# Variants of an antibody Fv against a DUF982 protein

The target is a DUF982 domain-containing protein from Mesorhizobium.

Target sequence: MDKLQFTVPVRIKADPTAHVSEIYDVDDALTFLQNWESGRLGPLYQTAMNSCFAAKVDEVTAEQARRDFLSFAHIAGILAKDDAPSSVSDSDDGLKPVPK

Starting Fv, numbered sequentially along each chain: VH: EVQLVESGGGLVQPGGSLRLSCAASGFTFSDIDMNWVRQAPGKGLEWVGEIFSKNFSYSTHYAESVKGRFTISRDDSKNSLYLQMNSLKTEDTAVYYCARGGLDYDDDSGYYYSIDPWGQGTTVTVSS VL: DIVMTQTPLSLSVTPGQPASISCKSSQSLLKYNGRNYLNWVLQKPGQSPQRLIYEASNRASGVPDRFSGSGSGTDFTLKISRVEAEDVGVYYCMQYDYDITFGQGTKLEIK

In silico complex, binder last:
Amino acid sequence: MDKLQFTVPVRIKADPTAHVSEIYDVDDALTFLQNWESGRLGPLYQTAMNSCFAAKVDEVTAEQARRDFLSFAHIAGILAKDDAPSSVSDSDDGLKPVPK
Amino acid sequence: EVQLVESGGGLVQPGGSLRLSCAASGFTFSDIDMNWVRQAPGKGLEWVGEIFSKNFSYSTHYAESVKGRFTISRDDSKNSLYLQMNSLKTEDTAVYYCARGGLDYDDDSGYYYSIDPWGQGTTVTVSS
Amino acid sequence: DIVMTQTPLSLSVTPGQPASISCKSSQSLLKYNGRNYLNWVLQKPGQSPQRLIYEASNRASGVPDRFSGSGSGTDFTLKISRVEAEDVGVYYCMQYDYDITFGQGTKLEIK
Repeated sequence: MDKLQFTVPVRIKADPTAHVSEIYDVDDALTFLQNWESGRLGPLYQTAMNSCFAAKVDEVTAEQARRDFLSFAHIAGILAKDDAPSSVSDSDDGLKPVPK
Repeated sequence: EVQLVESGGGLVQPGGSLRLSCAASGFTFSDIDMNWVRQAPGKGLEWVGEIFSKNFSYSTHYAESVKGRFTISRDDSKNSLYLQMNSLKTEDTAVYYCARGGLDYDDDSGYYYSIDPWGQGTTVTVSS
Repeated sequence: DIVMTQTPLSLSVTPGQPASISCKSSQSLLKYNGRNYLNWVLQKPGQSPQRLIYEASNRASGVPDRFSGSGSGTDFTLKISRVEAEDVGVYYCMQYDYDITFGQGTKLEIK
């Protein structure tokens, strides 16, 4: 496996009508981040950028960069349904939204 | 029944430190992002920060006003959320709430953000 | 940092009459996924805040249908079609584009 390749691709759906994009490695993640136009460049965006650059110079692992990119994608609300880890458990105590 | 109970508030001098706790029950704590929000006397709500669940490596992010001074942590084995507050200032005087949730997913509506419920709050007073 | 501005900051309403609260953000909250990252929260007197509206227009569970949210981008509105005594409290709009910021709050009182 390429040193910069992710062990598991991160699957992105930035637009409800778009196809799912797959992010396979650090270079794909950097390309996505550098083209990110959806508003603010928050701290999780900056962490993901920094980790991806650090991975390219062997200061962190590709897995660390993947984890930081995943956290960015989570807060940005762009993880594809099938790849989104359960960050909030389904609870009968009302965390789930009201159906539309 | 979901319950969130904050504790550890009190009177502290400027420059001091304080650690708040939030005990959670009635849901699977380890799967849920958690938040701290505060409310200064007679003022509105101000978000303090968020810690993600284990699925996102417990990543944290903070409001600029507290970054570098406050640290959020959690212990999933104790169903507990913590706020370590250092270098406290008088403007940190507030009721501090813990709150369940953050970004979540539903098959019908997709991604949504929900912070509910909130605890009863614990009061921190920073005064000379 | 996104600034959230509510108007009015205080509102006094005769029971049974409508109420309207405006919230403006300094940046668009409409994202590529077609969603507006804006919630409404109610804090009743002496109580902790509670959810009311999510994603600009969706009522949370248990919220009466006299509450409605609308708007997109930078301009959002919360409407109460017929104010009741139990509706008193402070209403906050809240954005969640990366960090979270609240509006100043709108205090709703009964005349």

Every structure and binding effect described here is computed, not measured.

## Round 1: heavy N55R

With the starting design as the parent, heavy N55R leaves predicted affinity about the same. In CDR-H2, the asparagine grazes target L70 and S87, and the arginine only brushes target L70, L79 and D82. The pose shifts, bringing light Y98 against target P43 but costing contacts that include the salt bridge from heavy D107 to target K81. The parent stays.

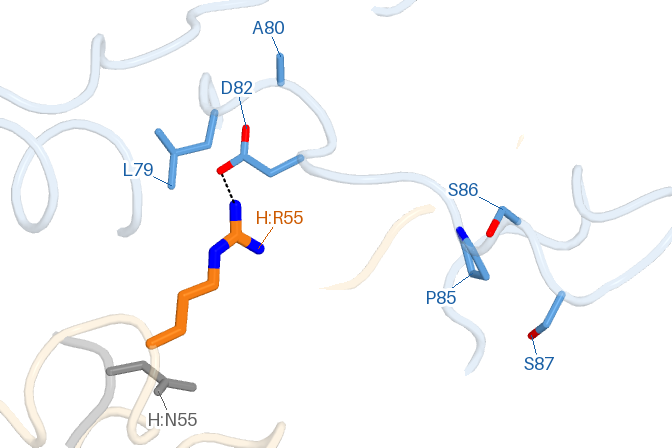
Heavy N55R, with the old side chain gray, the new one orange and target residues including L79, D82 and S87 blue. Throughout, dashed lines are the polar contacts of just the one model drawn; the text follows the consensus of the predictions, so the two can differ.

## Round 2: heavy S109D + light Y98V

Once heavy S109D + light Y98V is introduced, the modelled interaction weakens. Heavy S109 in CDR-H3 only skims target P97, whereas light Y98 in CDR-L3 hydrogen-bonds to target W36 and lies against W36, R40, G42, F72, I75 and A76. The variant cannot be placed reliably. Losing the ring is the likelier cause, though the swaps are not separated, and neither is kept.

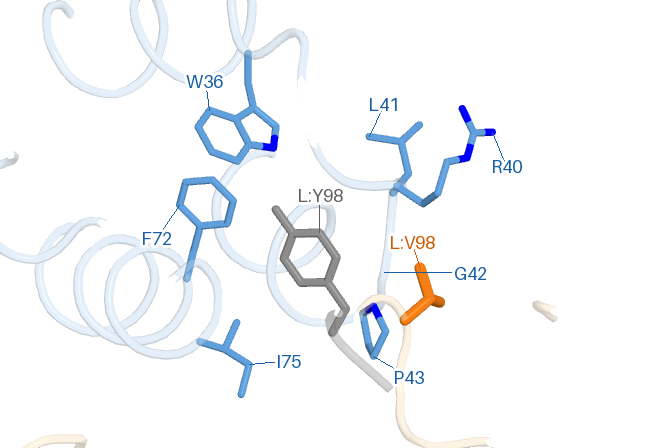
Light Y98V among target W36, R40, G42, F72 and I75.

## Round 3: heavy D33Y

With heavy D33Y, the Fv is expected to bind much less tightly. This CDR-H1 aspartate hydrogen-bonds to target H74. The variant has no dependable pose, so we can only infer that a bulky ring fits poorly where a short carboxylate meets the histidine. The aspartate stays.

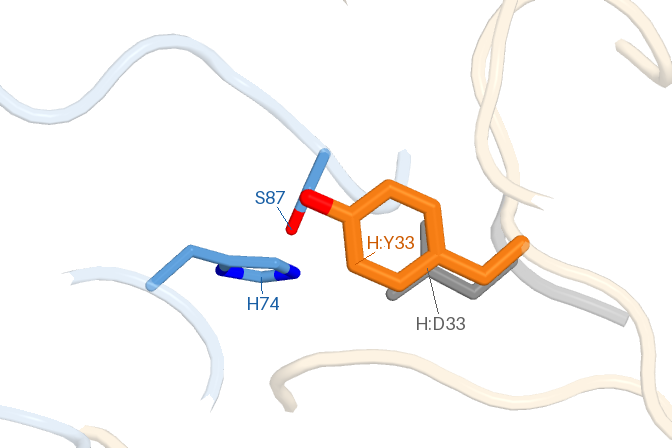
Heavy D33Y laid onto the parent's pose, beside target H74 and S87.

## Round 4: light Y32Q + light R35Y

Relative to the parent, light Y32Q + light R35Y raises predicted affinity greatly. Both sit in CDR-L1. Light Y32 rests on target A14 and S38, while the glutamine just grazes A14, D15 and W36. Light R35 has no steady partner, and its replacement brushes target P16.

The gains lie elsewhere: light N33 hydrogen-bonds to the target G77 backbone, the heavy F56 backbone bonds to target S71, and heavy H61 meets target P43. The benefit may therefore be indirect, and neither swap can take sole credit. This variant becomes the parent.

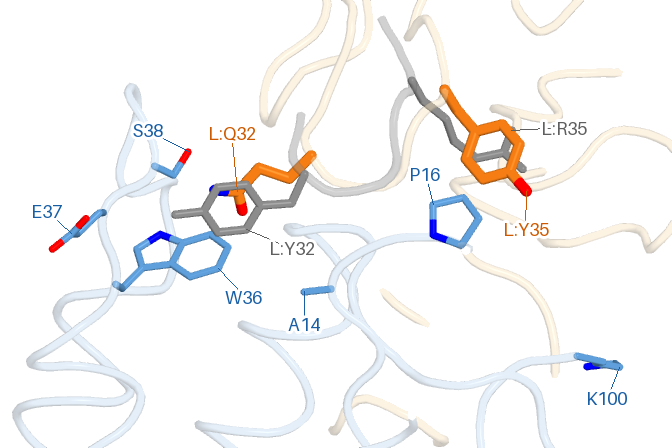
Light Y32Q + light R35Y near target A14, P16, W36 and S38.

## Round 5: heavy F56K

Once heavy F56K is in place, the computed interaction weakens sharply. The CDR-H2 phenylalanine lies against target L70, H74 and L79, a largely nonpolar patch that probably suits a ring better than a charge. The lysine sits instead against target L44 and S71 in a shifted pose, and heavy D33 and F52 both lose hold of target H74. The swap is dropped.

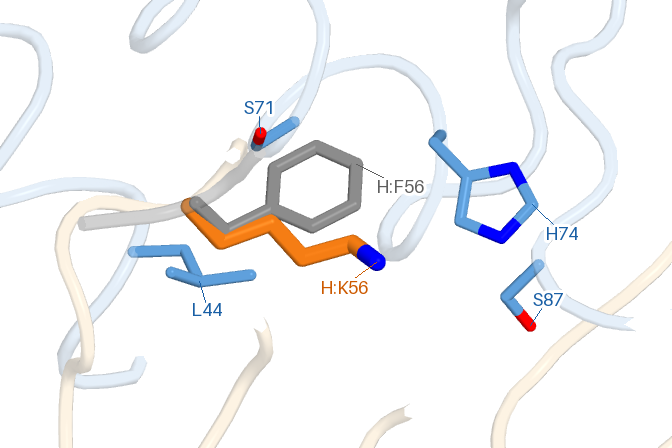
Heavy F56K near target L44, S71 and H74, with the parent laid onto the new pose.

## Round 6: light Y37R

With light Y37R, binding is predicted to loosen. The CDR-L1 tyrosine only skims target A76 and G77, and the arginine adds a hydrogen bond to the A76 backbone. However, the pose shifts, heavy H61 leaves target P43 and I75, and light N33 loses its bond to target G77. Those losses seem to outweigh the gain, and the parent stands.

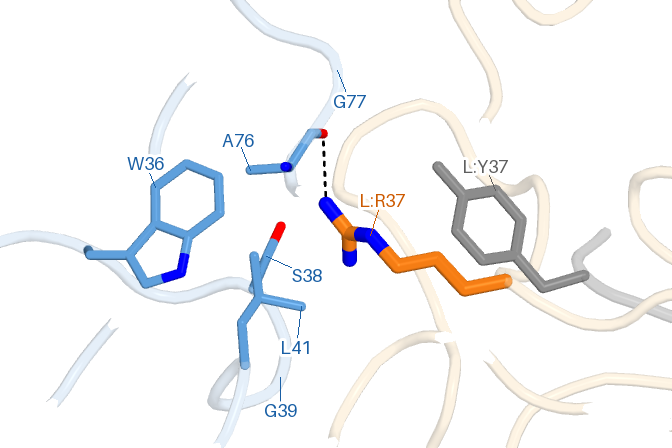
Light Y37R beside target W36, A76 and G77.

## Round 7: heavy F52S + heavy F56Q

Against the parent, heavy F52S + heavy F56Q lowers predicted affinity steeply. These CDR-H2 rings cover adjoining surfaces: heavy F52 takes target L44, S71, H74 and I75, and heavy F56 takes target L70, H74 and L79. No trustworthy pose emerges, but smaller polar side chains presumably cannot replace that hydrophobic cover. Both rings stay.

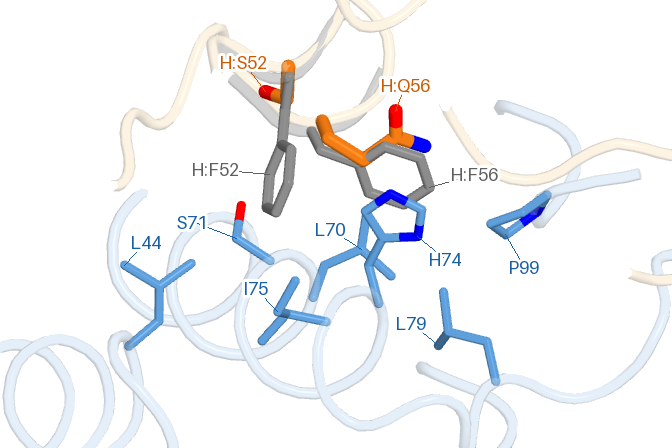
Heavy F52S + heavy F56Q laid onto the parent's pose, with target L44, L70, H74, I75 and L79.

## Round 8: light D97L + light Y98S

When light D97L + light Y98S goes in, the modelled interaction becomes far weaker. In CDR-L3, light D97 holds target R40 through a salt bridge and a backbone hydrogen bond. Light Y98 bonds to that arginine's backbone and covers target R40 through P43, I75 and A76. The variant's placement is uncertain, but removing both charge and ring plausibly undoes this grip. Neither swap is kept.

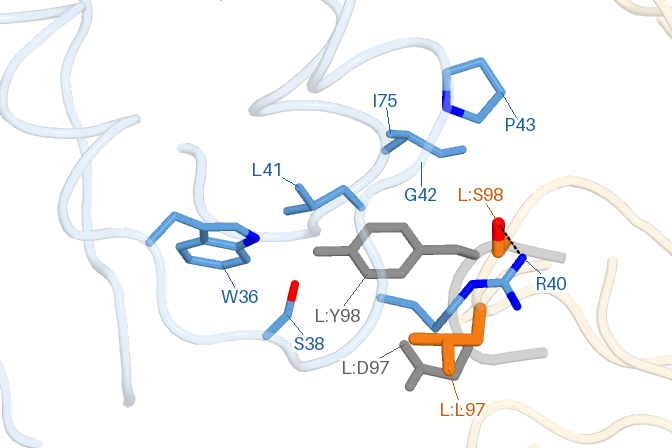
Light D97L + light Y98S with target R40, L41, G42, P43 and I75.

## Round 9: light Y98G

With light Y98G, we expect the Fv to bind less tightly. Glycine retains only glancing contact with target R40 and I75, giving up the tyrosine's broad packing and hydrogen bond. Elsewhere, heavy H61 trades target P43 for L44, and light Y37 bonds to the target A76 backbone. This lone swap supports a role for the ring, although added loop flexibility could also matter. The tyrosine stays.

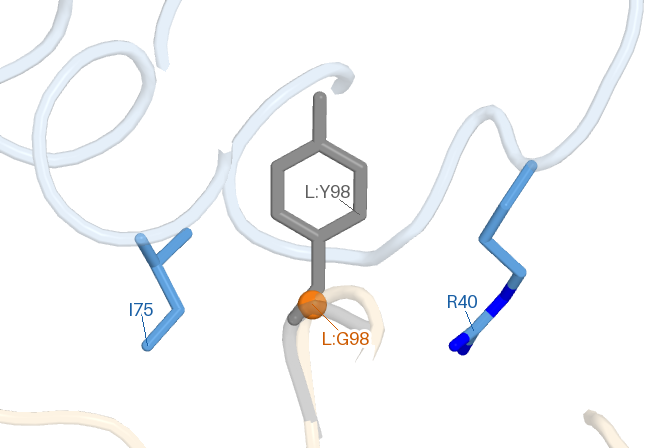
Light Y98G by target R40 and I75, with the parent laid onto the new pose.

## Round 10: heavy F56N + light Y35V

Taking the parent as baseline, heavy F56N + light Y35V cuts predicted affinity severely. The Fv adopts a different pose, in which the asparagine hydrogen-bonds to target S71 without replacing the ring's packing. Light position 35 exchanges a faint contact with target P16 for one with K81. Round 5 makes the lost phenylalanine the main suspect, though the valine may contribute. The parent is unchanged.

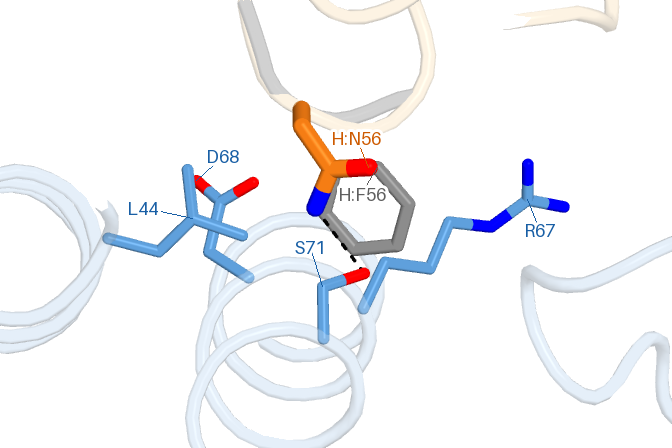
Heavy F56N near target L44, R67, D68 and S71, with the parent laid onto the new pose.

## Round 11: heavy D107E

Once heavy D107E is introduced, the computed interaction persists essentially unaltered. Either acid at this CDR-H3 position forms a salt bridge with target K81, whose flexible side chain probably accommodates the extra methylene. New contacts elsewhere, including a salt bridge from heavy R100 to target D93, bring no clear benefit. The swap is not carried forward.

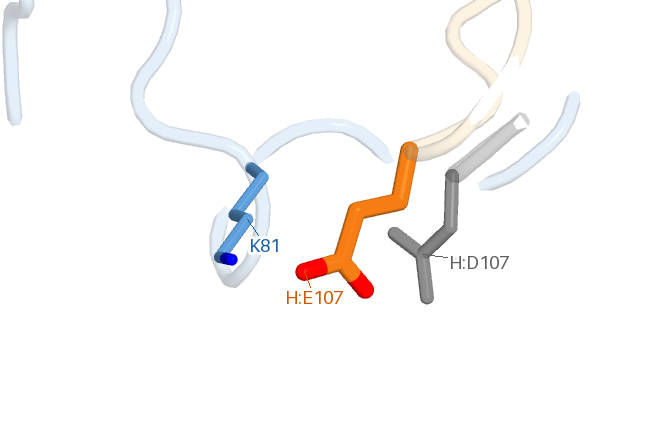
Heavy D107E and target K81, with the parent laid onto the new pose.

## Round 12: heavy S57E

With heavy S57E, the Fv is predicted to bind far less tightly. The CDR-H2 serine rests against target R67, and glutamate keeps that contact while adding a salt bridge. Other contacts rearrange: despite some light-chain gains, heavy F56 loses its bond to target S71, heavy H61 leaves target P43, and light Y98 loses its bond to target R40. These changes do not readily explain so large a drop. The serine stays.

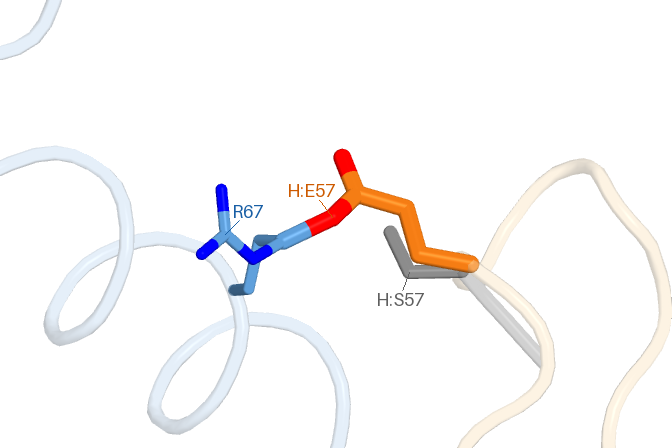
Heavy S57E and target R67, with the parent laid onto the new pose.

## Round 13: heavy N55R

On the current parent, heavy N55R raises predicted affinity. Where the asparagine merely grazes target L70, the longer arginine lies against target D83 and hydrogen-bonds to the backbones of D83 and A84. Its guanidinium group is well suited to backbone carbonyls. The same swap makes no such bonds in round 1, so the intervening light-chain swaps may favor a pose that puts them within reach. This variant becomes the parent.

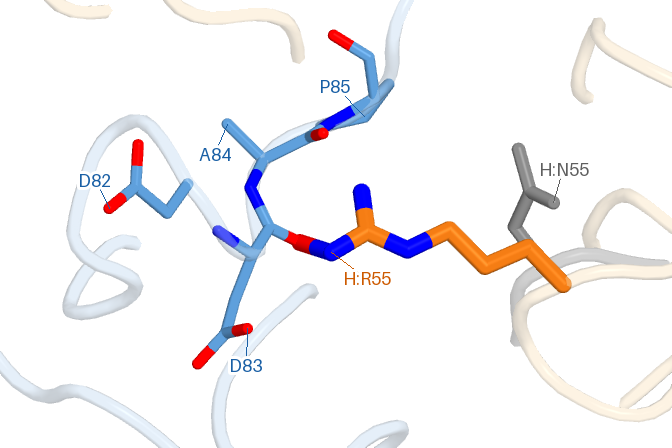
Heavy N55R with target D82, D83, A84 and P85, the previous parent laid onto the new pose.

## Round 14: heavy S59L

After heavy S59L is made, the modelled interaction weakens. The CDR-H2 serine hydrogen-bonds to target S71, while leucine has no hydroxyl and leans on target L44. The pose shifts, taking heavy R55 to target D93 and G94 and costing CDR-H3 contacts with target L95 and P97. The small polar residue may help hold the Fv in register, and it is retained.

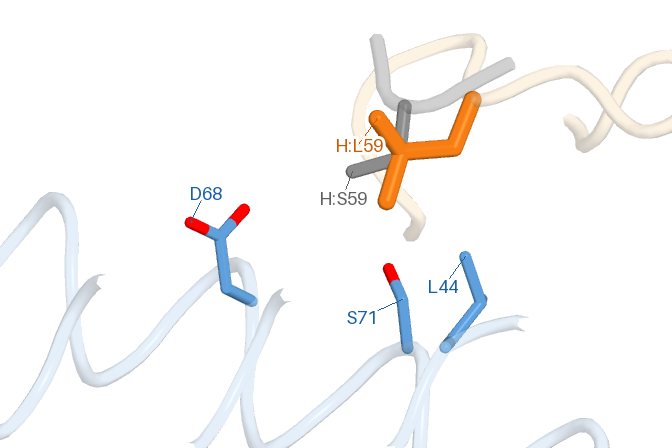
Heavy S59L beside target L44, D68 and S71.

## Round 15: heavy S114A + light D97T

With heavy S114A + light D97T, binding is expected to be weaker. Serine and alanine alike only brush target L95 from CDR-H3. The threonine still hydrogen-bonds to target R40 but cannot form the salt bridge, and light Y98 loses its bond to the target L41 backbone. The missing charge is a plausible cause, though it is not isolated. Both swaps are dropped.

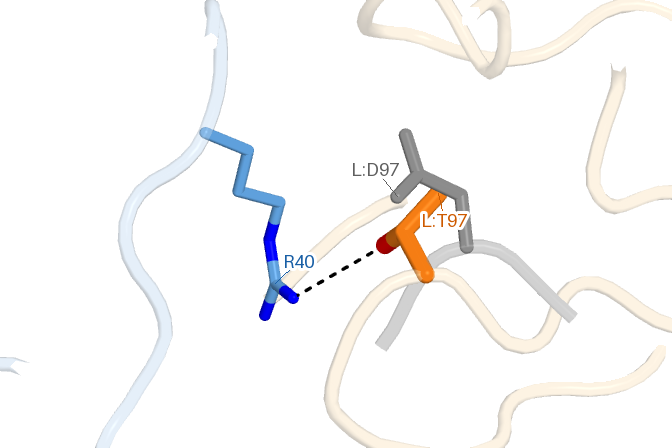
Light D97T beside target R40.

## Round 16: light Q32S + light D97T

Compared with the parent, light Q32S + light D97T lowers predicted affinity greatly. The serine hydrogen-bonds to target S38, where glutamine only skims target A14 and D15. Once again, the salt bridge from light position 97 to target R40 is lost, as is the bond from light Y98 to target L41. The steeper fall than in round 15 hints that the serine is costly despite its new bond, but neither swap is tested alone. The parent stays.

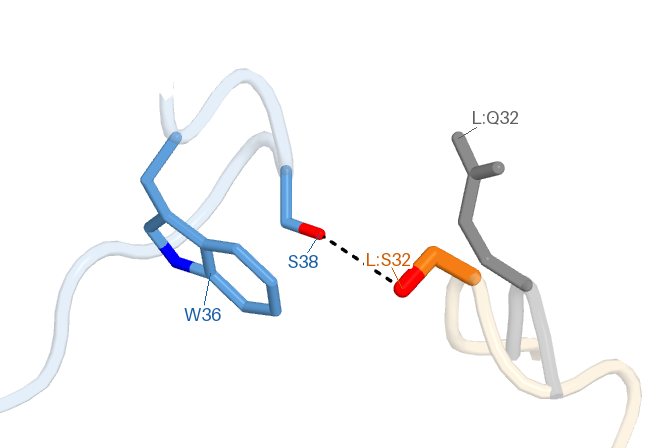
Light Q32S beside target W36 and S38.

## The final design: heavy N55R + light Y32Q + light R35Y

The best design is the parent from round 13. It is predicted to bind far better than the start, with moderate confidence in the modelled interface.

Final sequence: VH: EVQLVESGGGLVQPGGSLRLSCAASGFTFSDIDMNWVRQAPGKGLEWVGEIFSKRFSYSTHYAESVKGRFTISRDDSKNSLYLQMNSLKTEDTAVYYCARGGLDYDDDSGYYYSIDPWGQGTTVTVSS VL: DIVMTQTPLSLSVTPGQPASISCKSSQSLLKQNGYNYLNWVLQKPGQSPQRLIYEASNRASGVPDRFSGSGSGTDFTLKISRVEAEDVGVYYCMQYDYDITFGQGTKLEIK

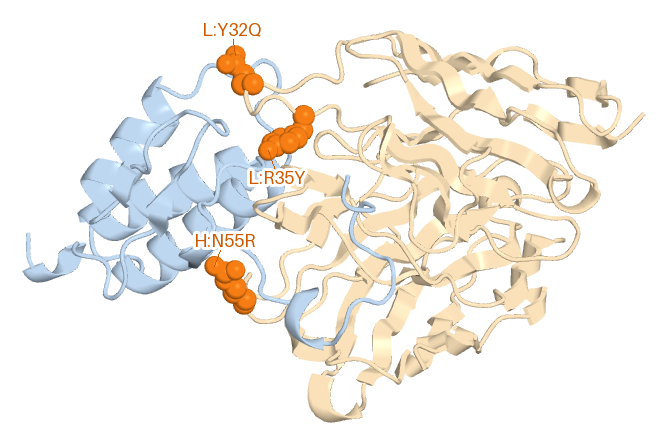
The whole final complex, with the target pale blue, the binder pale orange and side chains that differ from the start as orange spheres.

## What this target wants from a binder

The predictions favor aromatic cover for the target's nonpolar surfaces: heavy F52 and F56 over target L44, L70, H74, I75 and L79, and light Y98 across target R40 through P43, I75 and A76. Around these rings they favor matched polar partners, with heavy D33 at target H74, heavy S59 at target S71 and, on the evidence of paired swaps, an acid at light 97 facing target R40. Either aspartate or glutamate serves at heavy 107, opposite target K81.

At the edge of the interface, light Q32 and Y35 are favored as a pair. In their presence, so is an arginine at heavy 55 that reaches the target backbone at D83 and A84.

The predictions argue against replacing the central rings with small or polar residues, and against tyrosine at heavy 33, glutamate at heavy 57, leucine at heavy 59 or arginine at light 37. A new hydrogen bond or salt bridge is a poor guide by itself, since several variants gain one while losing established contacts and are predicted to bind less well.